Side-chain substitutions in a nanobody directed at Gel scht

The target is Gel scht, from the Telluria group: MSALLVGGAALAAGPDDPSVQIKAPQASYKLHAQEFRDFAYVYVLANAQAIRFTQTGRRYWASLGSADKVELYPVAANVFVTQAGARVEFSDQGEQVAIDNFERLPSSAALGASKVRMVAAR

The starting nanobody, numbered sequentially and not by an antibody scheme, is: EVQLVESGGGVVQPGGSLRLSCAASGFTISRVFMAWYRQAAGIERELIASIIRSGTTYYVDSVKGRFTISRDNSENTMYLQMNSLRAEDTGLYYCARIIGGPEPSIYWGQGTLVTVSS

Predicted complex (target, then binder):
């Protein structure tokens, strides 16, 4: 079901208005500042790459090695997704992270088949 | 002082088995992300298996089903059981302690040599 209680920008036009091509925001979860604090570290991936998680204001980011950062959208207190479909899940109070669809991160060193799952620790 | 001491390498025929050991001191292996890497001549060190704090394991495809990573927390020792060895498994095998956080680090042992030759 849609997030009907959290409307988007003003909806002055009907459903087939070409000016409304807004993807729904990631409105599934809203973190308090301290909730990301346990994740805002460098994690070392099982393939020896480093991934850094940061927060700037109300936005969250991941950067793999020296790659440009990508935005993370929270969908739970410990789960984030990127626009390209990578899914980042922290566990063990932020000591570990698992990344599904790892190959969709910029500069991923994903070898082998699609749907790579990567594990990292801090 | 943190130390990682690998042992158990040697010469083995194709199809054979070896068990590598990594004795750790200066830290508790069950509290950190531990891994085995290997380095064949002329190529960079590659991850082959890892075990995270919870005991969940990861393997690269080339060793999956043949190699098993494990640890004995009472001996503070990590193992790599290598079965169905192939010539391509020849190389220097390192255990590693992997730490993230504000200052990430990988601490390496000195390595143990595995030679698979017919």
């Amino acid at each position: 079901m849609s997030a009907l209680l959290v409307g988007g920008a003003a909806l002055a036009a009907g459903p087939d208005d070409p000016s409304v091509q807004i993807k729904a925001p990631q409105a599934s979860y809203k973190l308090h500042a301290q909730e990301f604090r346990d994740f805002a570290y460098v994690y070392v991936l099982a393939n020896a790459q480093a991934i850094r998680f940061t927060q700037t204001g109300r936005r969250y980011w991941a950067s793999l090695g020296s790659a440009d950062k990508v935005e993370l959208y929270p969908v739970a207190a410990n789960v984030f997704v990127t626009q390209a479909g990578a899914r980042v899940e922290f566990s063990d109070q932020g000591e570990q992270v698992a990344i599904d669809n790892f190959e969709r991160l910029p500069s991923s060193a994903a070898l082998g088949a699609s749907k790579v799952r990567m594990v990292a620790a801090r | 002082e943190v130390q990682l001491v690998e042992s158990g390498g040697g010469v083995v025929q194709p199809g054979g088995s070896l068990r590598l050991s990594c004795a750790a001191s200066g830290f508790t292996i069950s509290r950190v992300f531990m891994a085995w890497y290997r380095q064949a001549a002329g190529i960079e060190r590659e991850l082959i298996a890892s075990i995270i704090r919870s005991g969940t394991t990861y393997y690269v495809d080339s060793v999956k089903g043949r190699f098993t990573i494990s640890r004995d927390n009472s001996e503070n020792t990590m193992y790599l059981q290598m079965n169905s060895l192939r010539a391509e498994d020849t190389g220097l095998y390192y255990c590693a302690r992997i730490i993230g956080g504000p200052e990430p680090s990988i601490y390496w042992g000195q390595g143990t040599l595995v030679t698979v030759s017919s």

All structures and changes in binding described here are computed predictions, not measurements.

1. If tryptophan in place of Phe33, leucine in place of Pro102 and glutamine in place of Pro104 are introduced into the binder, predicted binding stays about the same. Neither this design nor the starting one can be placed reliably on the target, so contacts offer no explanation. The starting nanobody remains the parent sequence.

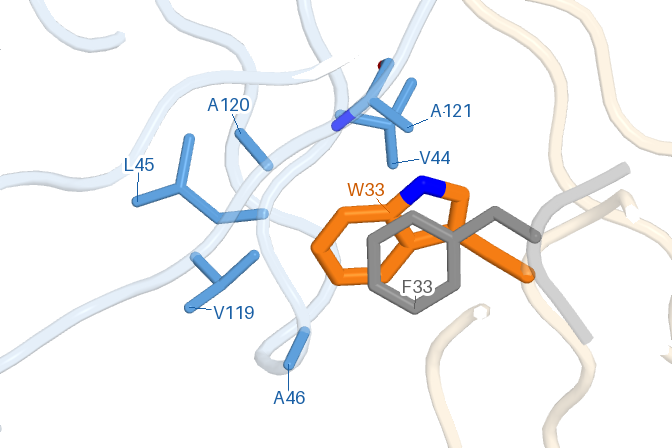
Tryptophan (orange, new) in place of binder Phe33 (gray, old), with target residues Val44 to Ala46 and Val119 to Ala121 (blue). Here and below, any dashes link polar atoms that lie close in one sampled model; the text counts only contacts that most of the models share.

2. Leucine in place of Ile99 with glutamate in place of Gly100, both in the binder's CDR3, is predicted to be an affinity-reducing change. The binding geometry is still uncertain, and the loss cannot be traced to either substitution. Neither is kept.

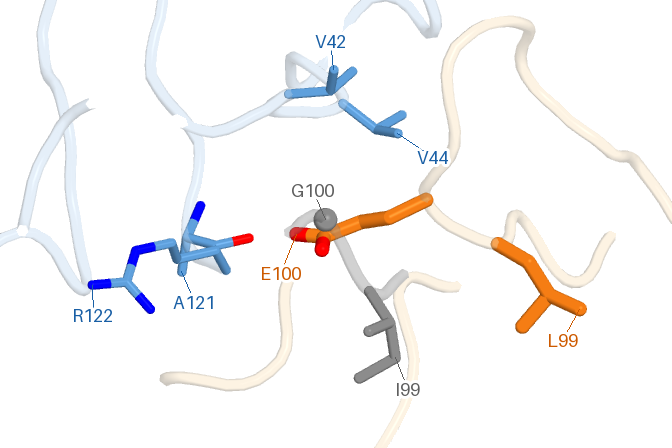
Leucine and glutamate in place of binder Ile99 and Gly100, with target Val42, Val44, Ala121 and Arg122.

3. With methionine in place of Ile52, aspartate in place of Ile98 and tyrosine in place of Pro102, the computed result is a loss of binding relative to the parent sequence. Again there is no dependable complex to interpret, and the parent stands.

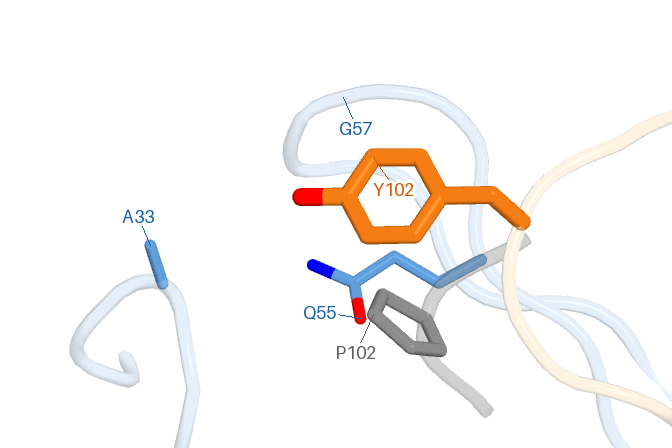
Tyrosine in place of binder Pro102, with the old binder laid onto the new pose beside target Ala33, Gln55 and Gly57.

4. In predicted binding, the design with phenylalanine in place of Pro104 is greatly improved. The nanobody now takes a definite position, with this CDR3 ring resting against Val42, Val44 and Ala50 in the target's strands. These small nonpolar side chains probably offer a patch that a broad hydrophobic ring covers better than compact proline or the polar glutamine included in design 1. Phe104 is carried forward.

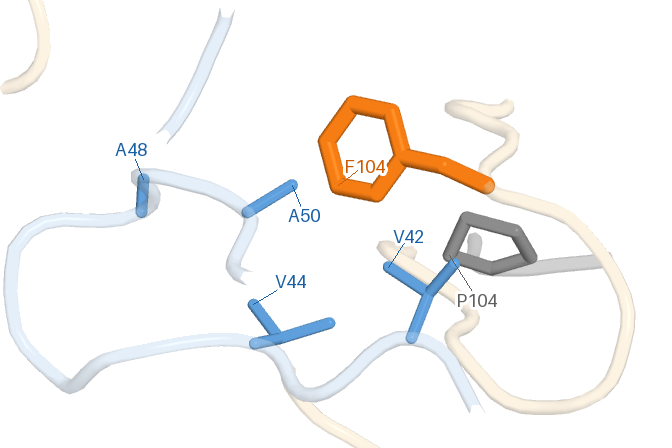
Phenylalanine in place of binder Pro104, with target Val42, Val44, Ala48 and Ala50.

5. With leucine in place of Tyr58, the binder is predicted to engage the target less well than the parent sequence does. The CDR2 tyrosine lies against Ala46 and Asn47 in a target loop, whereas leucine reaches only Ala46. The shorter side chain seems to give up part of the loop and gain nothing in return, and Tyr58 stays.

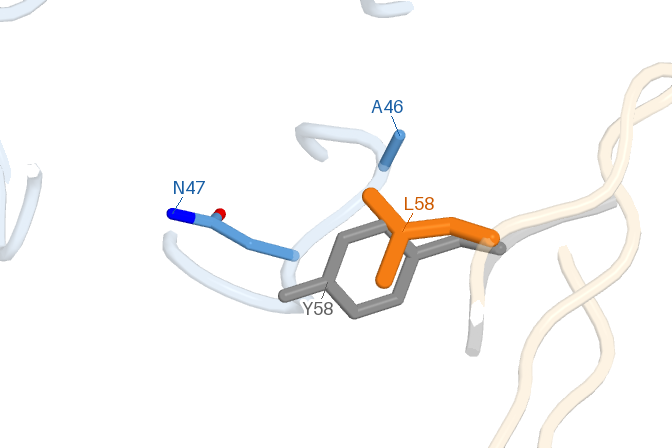
Leucine in place of binder Tyr58, with target Ala46 and Asn47.

6. Against the target, the design with glutamine in place of Gly100 is predicted to perform far worse than the parent sequence. This CDR3 glycine only grazes target Val42 and Val44, yet its replacement leaves no reliable complex. Glycine may matter because it takes up little room or allows a backbone shape that other residues resist. It is retained.

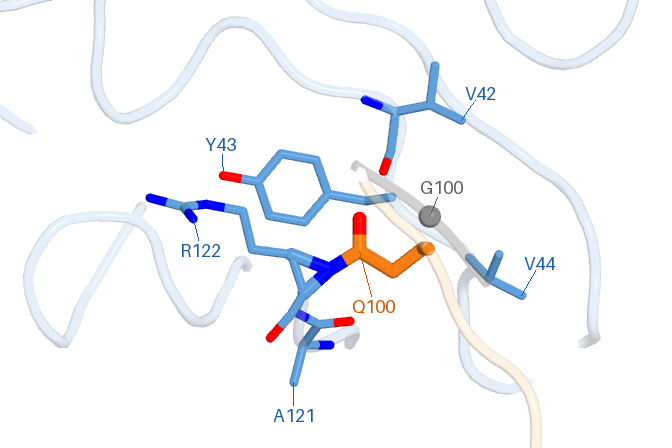
Glutamine in place of binder Gly100, with target Val42 to Val44, Ala121 and Arg122.

7. If aspartate is introduced in place of both Arg53 and Gly101, binding is expected to weaken sharply. In CDR2, the arginine's salt bridge to target Glu95 gives way to slight contact with Gln96 and Ala121. In CDR3, the backbone-to-backbone hydrogen bond from Gly101 to target Val42 disappears, and Asp101 only brushes Tyr41 and Val42. Binder Pro102 also loses its hold on target Tyr41 and Arg52, and Phe104 its packing on Val42, which suggests that CDR3 has been unseated. The two effects cannot be separated, and both substitutions are dropped.

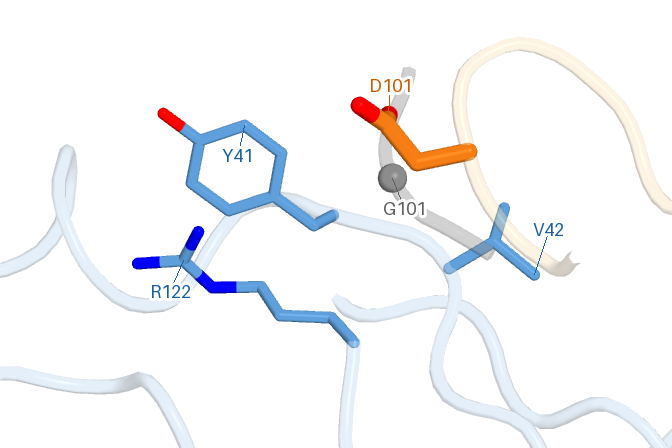
Aspartate in place of binder Gly101, with target Tyr41, Val42 and Arg122.

8. Lysine in place of Ser50, arginine in place of Gly101 and aspartate in place of Phe104 together make a strongly affinity-reducing change in the prediction. In the parent sequence, Ser50 and Gly101 form hydrogen bonds to the target backbone at Ala46 and Val42, and Phe104 covers the nonpolar patch. The new design has no well-defined position, plausibly because charged groups are costly to bury at such sites. It is set aside.

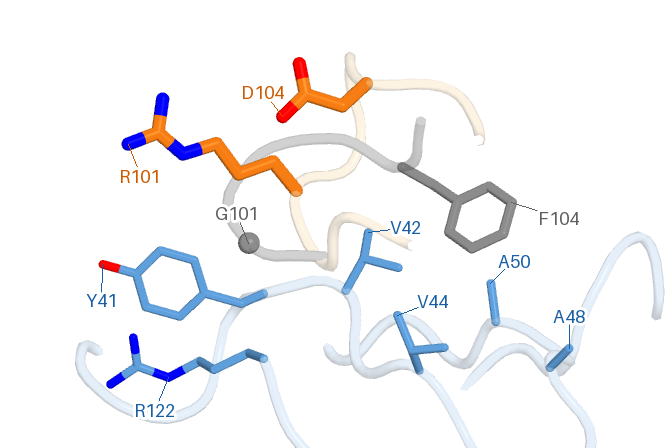
Arginine and aspartate in place of binder Gly101 and Phe104, laid onto the parent's pose beside target Tyr41, Val42, Val44 and Ala50.

9. For lysine in place of Arg53, asparagine in place of Tyr58 and leucine in place of Ile98, the computed result is parity with the parent sequence. Lys53 gives up the salt bridge to target Glu95 and finds no lasting partner. Asn58 keeps target Ala46 and trades Asn47 for Leu111, while Leu98 keeps target Val44 and adds Ala48. Gains may offset losses, and the salt bridge appears dispensable in this combination. The parent is unchanged.

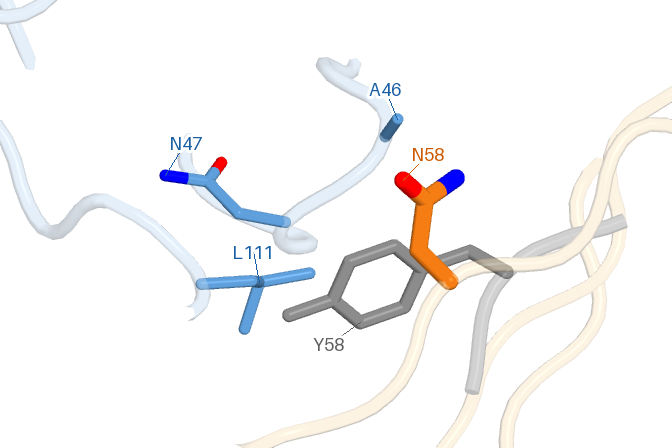
Asparagine in place of binder Tyr58, with target Ala46, Asn47 and Leu111.

10. In modelled binding, the design with arginine in place of Pro102 is essentially unchanged. Both residues lean on target Tyr41 and make a backbone hydrogen bond to target Arg52. Since such different side chains preserve the same contacts, this CDR3 position probably depends more on where its main chain lies. Pro102 remains.

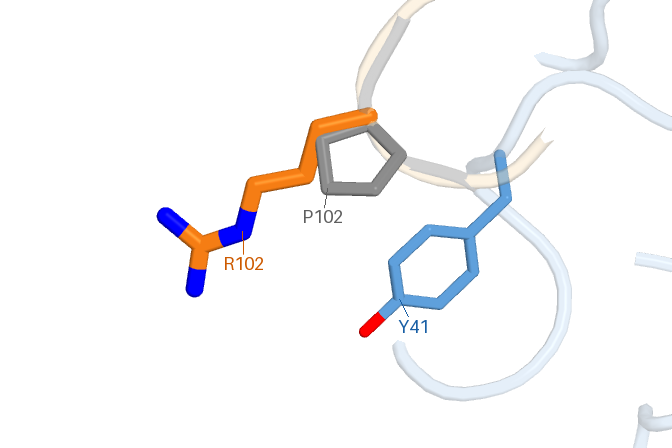
Arginine in place of binder Pro102, with target Tyr41.

11. With aspartate in place of Ser50, the binder is predicted to engage the target far less well than the parent sequence does. The CDR2 serine forms a hydrogen bond to the backbone of target Ala46, and with aspartate no trustworthy complex emerges. A carboxylate is larger than a hydroxyl, harder to strip of water and unable to donate a hydrogen bond, any of which could matter here. A need for a small neutral group would also fit the lysine of design 8. Ser50 is kept.

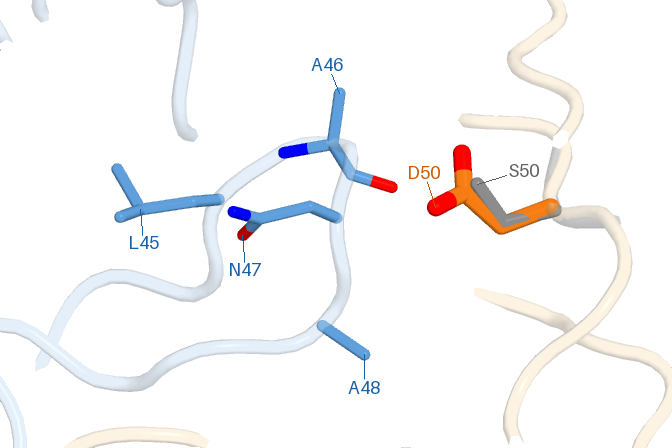
Aspartate in place of binder Ser50, laid onto the parent's pose beside target Leu45 to Ala48.

12. The design with aspartate in place of Ile98 and phenylalanine in place of Pro102 is expected to perform much worse against the target than the parent sequence. Ile98 had rested on target Val44, and Pro102 had engaged target Tyr41 and Arg52, but the binder's placement now becomes uncertain. Because position 102 accepts arginine, a charge beside the valine is the likelier cause, although the phenylalanine is not tested alone. Neither is adopted.

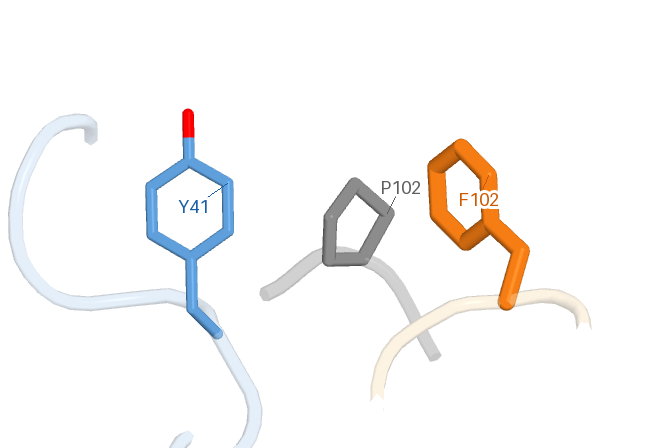
Phenylalanine in place of binder Pro102, laid onto the parent's pose beside target Tyr41.

13. If valine in place of Phe33, phenylalanine in place of Gly101 and proline in place of Glu103 are introduced, predicted binding weakens greatly. In the parent sequence, the CDR1 ring of Phe33 spans target Val44, Leu45, Ala46 and Ala48, Gly101 pairs with the backbone of Val42, and Glu103 lightly touches target Val42 and Arg52. No dependable arrangement survives. Valine may cover too little surface, and the other two substitutions may distort CDR3. All three are discarded.

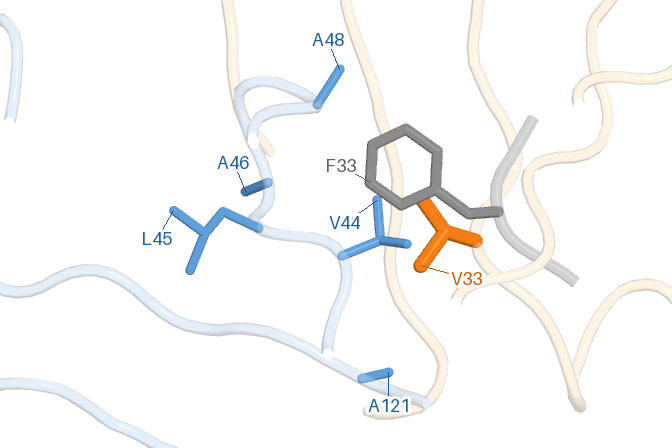
Valine in place of binder Phe33, with target Val44, Leu45, Ala46, Ala48 and Ala121.

14. Isoleucine in place of Thr56, leucine in place of Ile98 and threonine in place of Ile99 are together predicted to be affinity-enhancing. In CDR2, Thr56 had no consistent partner, whereas isoleucine meets target Val119. Leu98 again reaches target Ala48 as well as Val44, and position 99 only skims Val44 before and after. The added nonpolar contact is a reasonable explanation, though no single substitution can be credited. This design becomes the parent sequence.

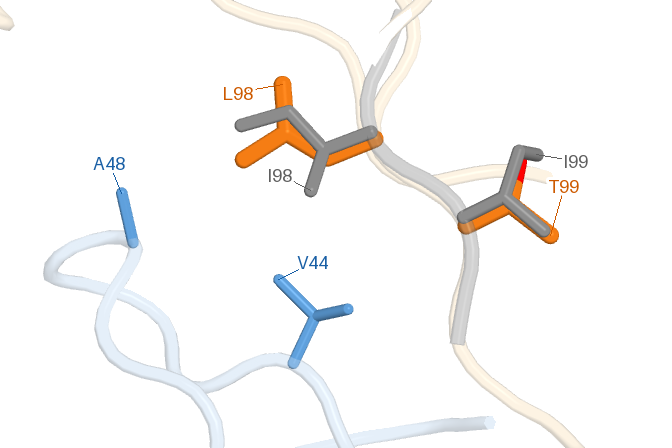
Leucine and threonine in place of binder Ile98 and Ile99, with target Val44 and Ala48.

15. For methionine in place of Ile52 and lysine in place of Arg53, the computed result is a gain in binding over the parent sequence. Ile52 packed only against target Ala46, while the longer, flexible methionine also extends to Val119 and Ala120. Lys53 exchanges the salt bridge for glancing contact with target Glu95, Ala121 and Arg122. Broader packing may outweigh the lost ion pair, but neither substitution is tested alone. Methionine also appeared in design 3, although alongside Asp98 and without Phe104. Both substitutions are carried forward.

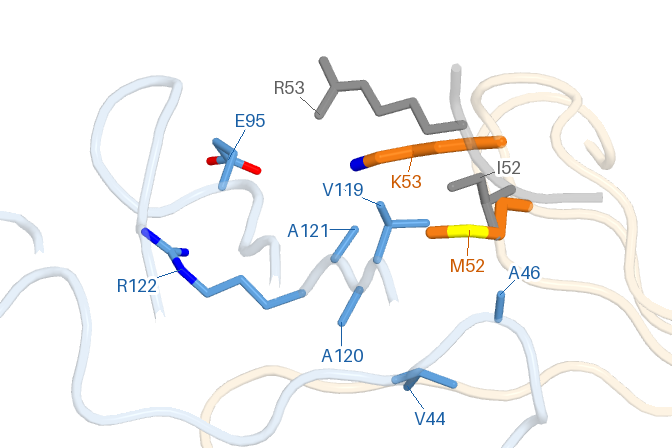
Methionine and lysine in place of binder Ile52 and Arg53, with target Val44, Ala46, Glu95 and Val119 to Arg122.

16. In predicted binding, the design with arginine in place of Phe33 and leucine in place of both Ile56 and Pro102 is severely impaired. Arg33 forms hydrogen bonds to the backbone of target Val44 and Leu45 and still lies against Val44 and Ala46, but the ring's packing on Leu45 and Ala48 is gone. Leu56 scarcely reaches target Val119, and binder Phe104 loses Val42. Leu102 keeps the backbone hydrogen bond to target Arg52 and restores packing on Tyr41, which this parent lacks. The new bonds apparently cannot repay the lost packing and a charge on a nonpolar surface, and the parent sequence stands.

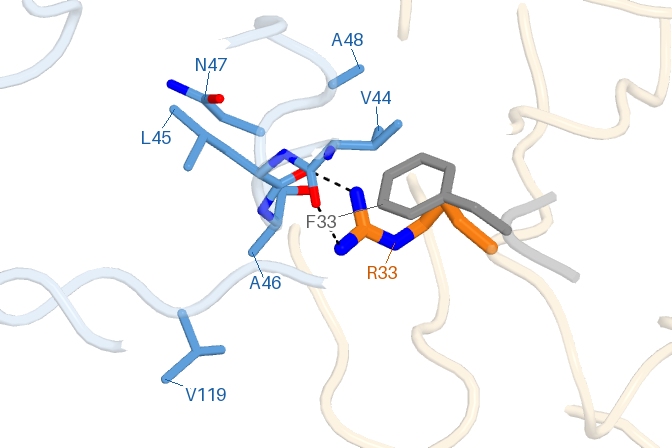
Arginine in place of binder Phe33, with target Val44 to Ala48 and Val119.

The best design overall is design 15, which has a confidently modelled interface and is predicted to bind far better than the starting nanobody. It carries Met52, Lys53, Ile56, Leu98, Thr99 and Phe104, and its sequence is: EVQLVESGGGVVQPGGSLRLSCAASGFTISRVFMAWYRQAAGIERELIASIMKSGITYYVDSVKGRFTISRDNSENTMYLQMNSLRAEDTGLYYCARLTGGPEFSIYWGQGTLVTVSS

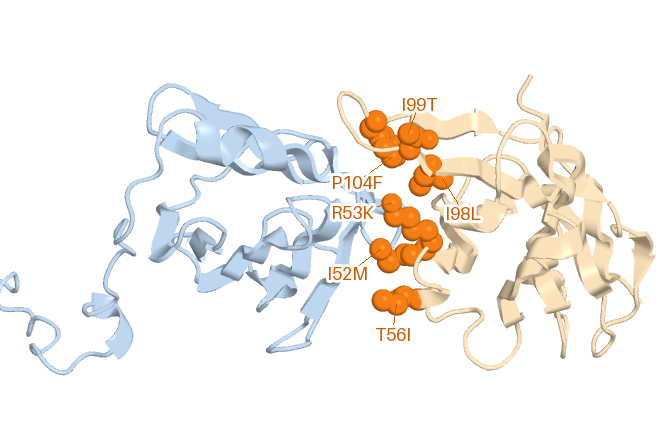
The whole final complex, with the target in pale blue, the binder in pale orange and the side chains that differ from the start as orange spheres.

The predictions favor a binder that covers the target's small nonpolar residues between Val42 and Ala50 with hydrophobic side chains. Phenylalanine at binder position 104 has the clearest support, and it shares target Val44 with Phe33 and Leu98. Binder Tyr58 and framework Leu47 extend the cover around target Asn47. Nonpolar side chains at binder positions 52 and 56, each favored as part of a combination, add a second patch around target Val119.

The favored polar contacts mostly involve backbone. A small neutral serine suits binder position 50, opposite target Ala46, and glycine suits positions 100 and 101, where CDR3 pairs with target Val42, although Gly101 is replaced only in combinations. Binder Pro102 and Glu103 hold target Arg52 through a backbone hydrogen bond and a salt bridge. Position 102 also accepts arginine, and position 53 can do without its salt bridge to target Glu95. The predictions disfavor a charge at binder position 50, a larger residue at 100 and leucine at 58. On the weaker evidence of combined substitutions, they also disfavor charges at 33, 98 and 104 and added bulk at 101.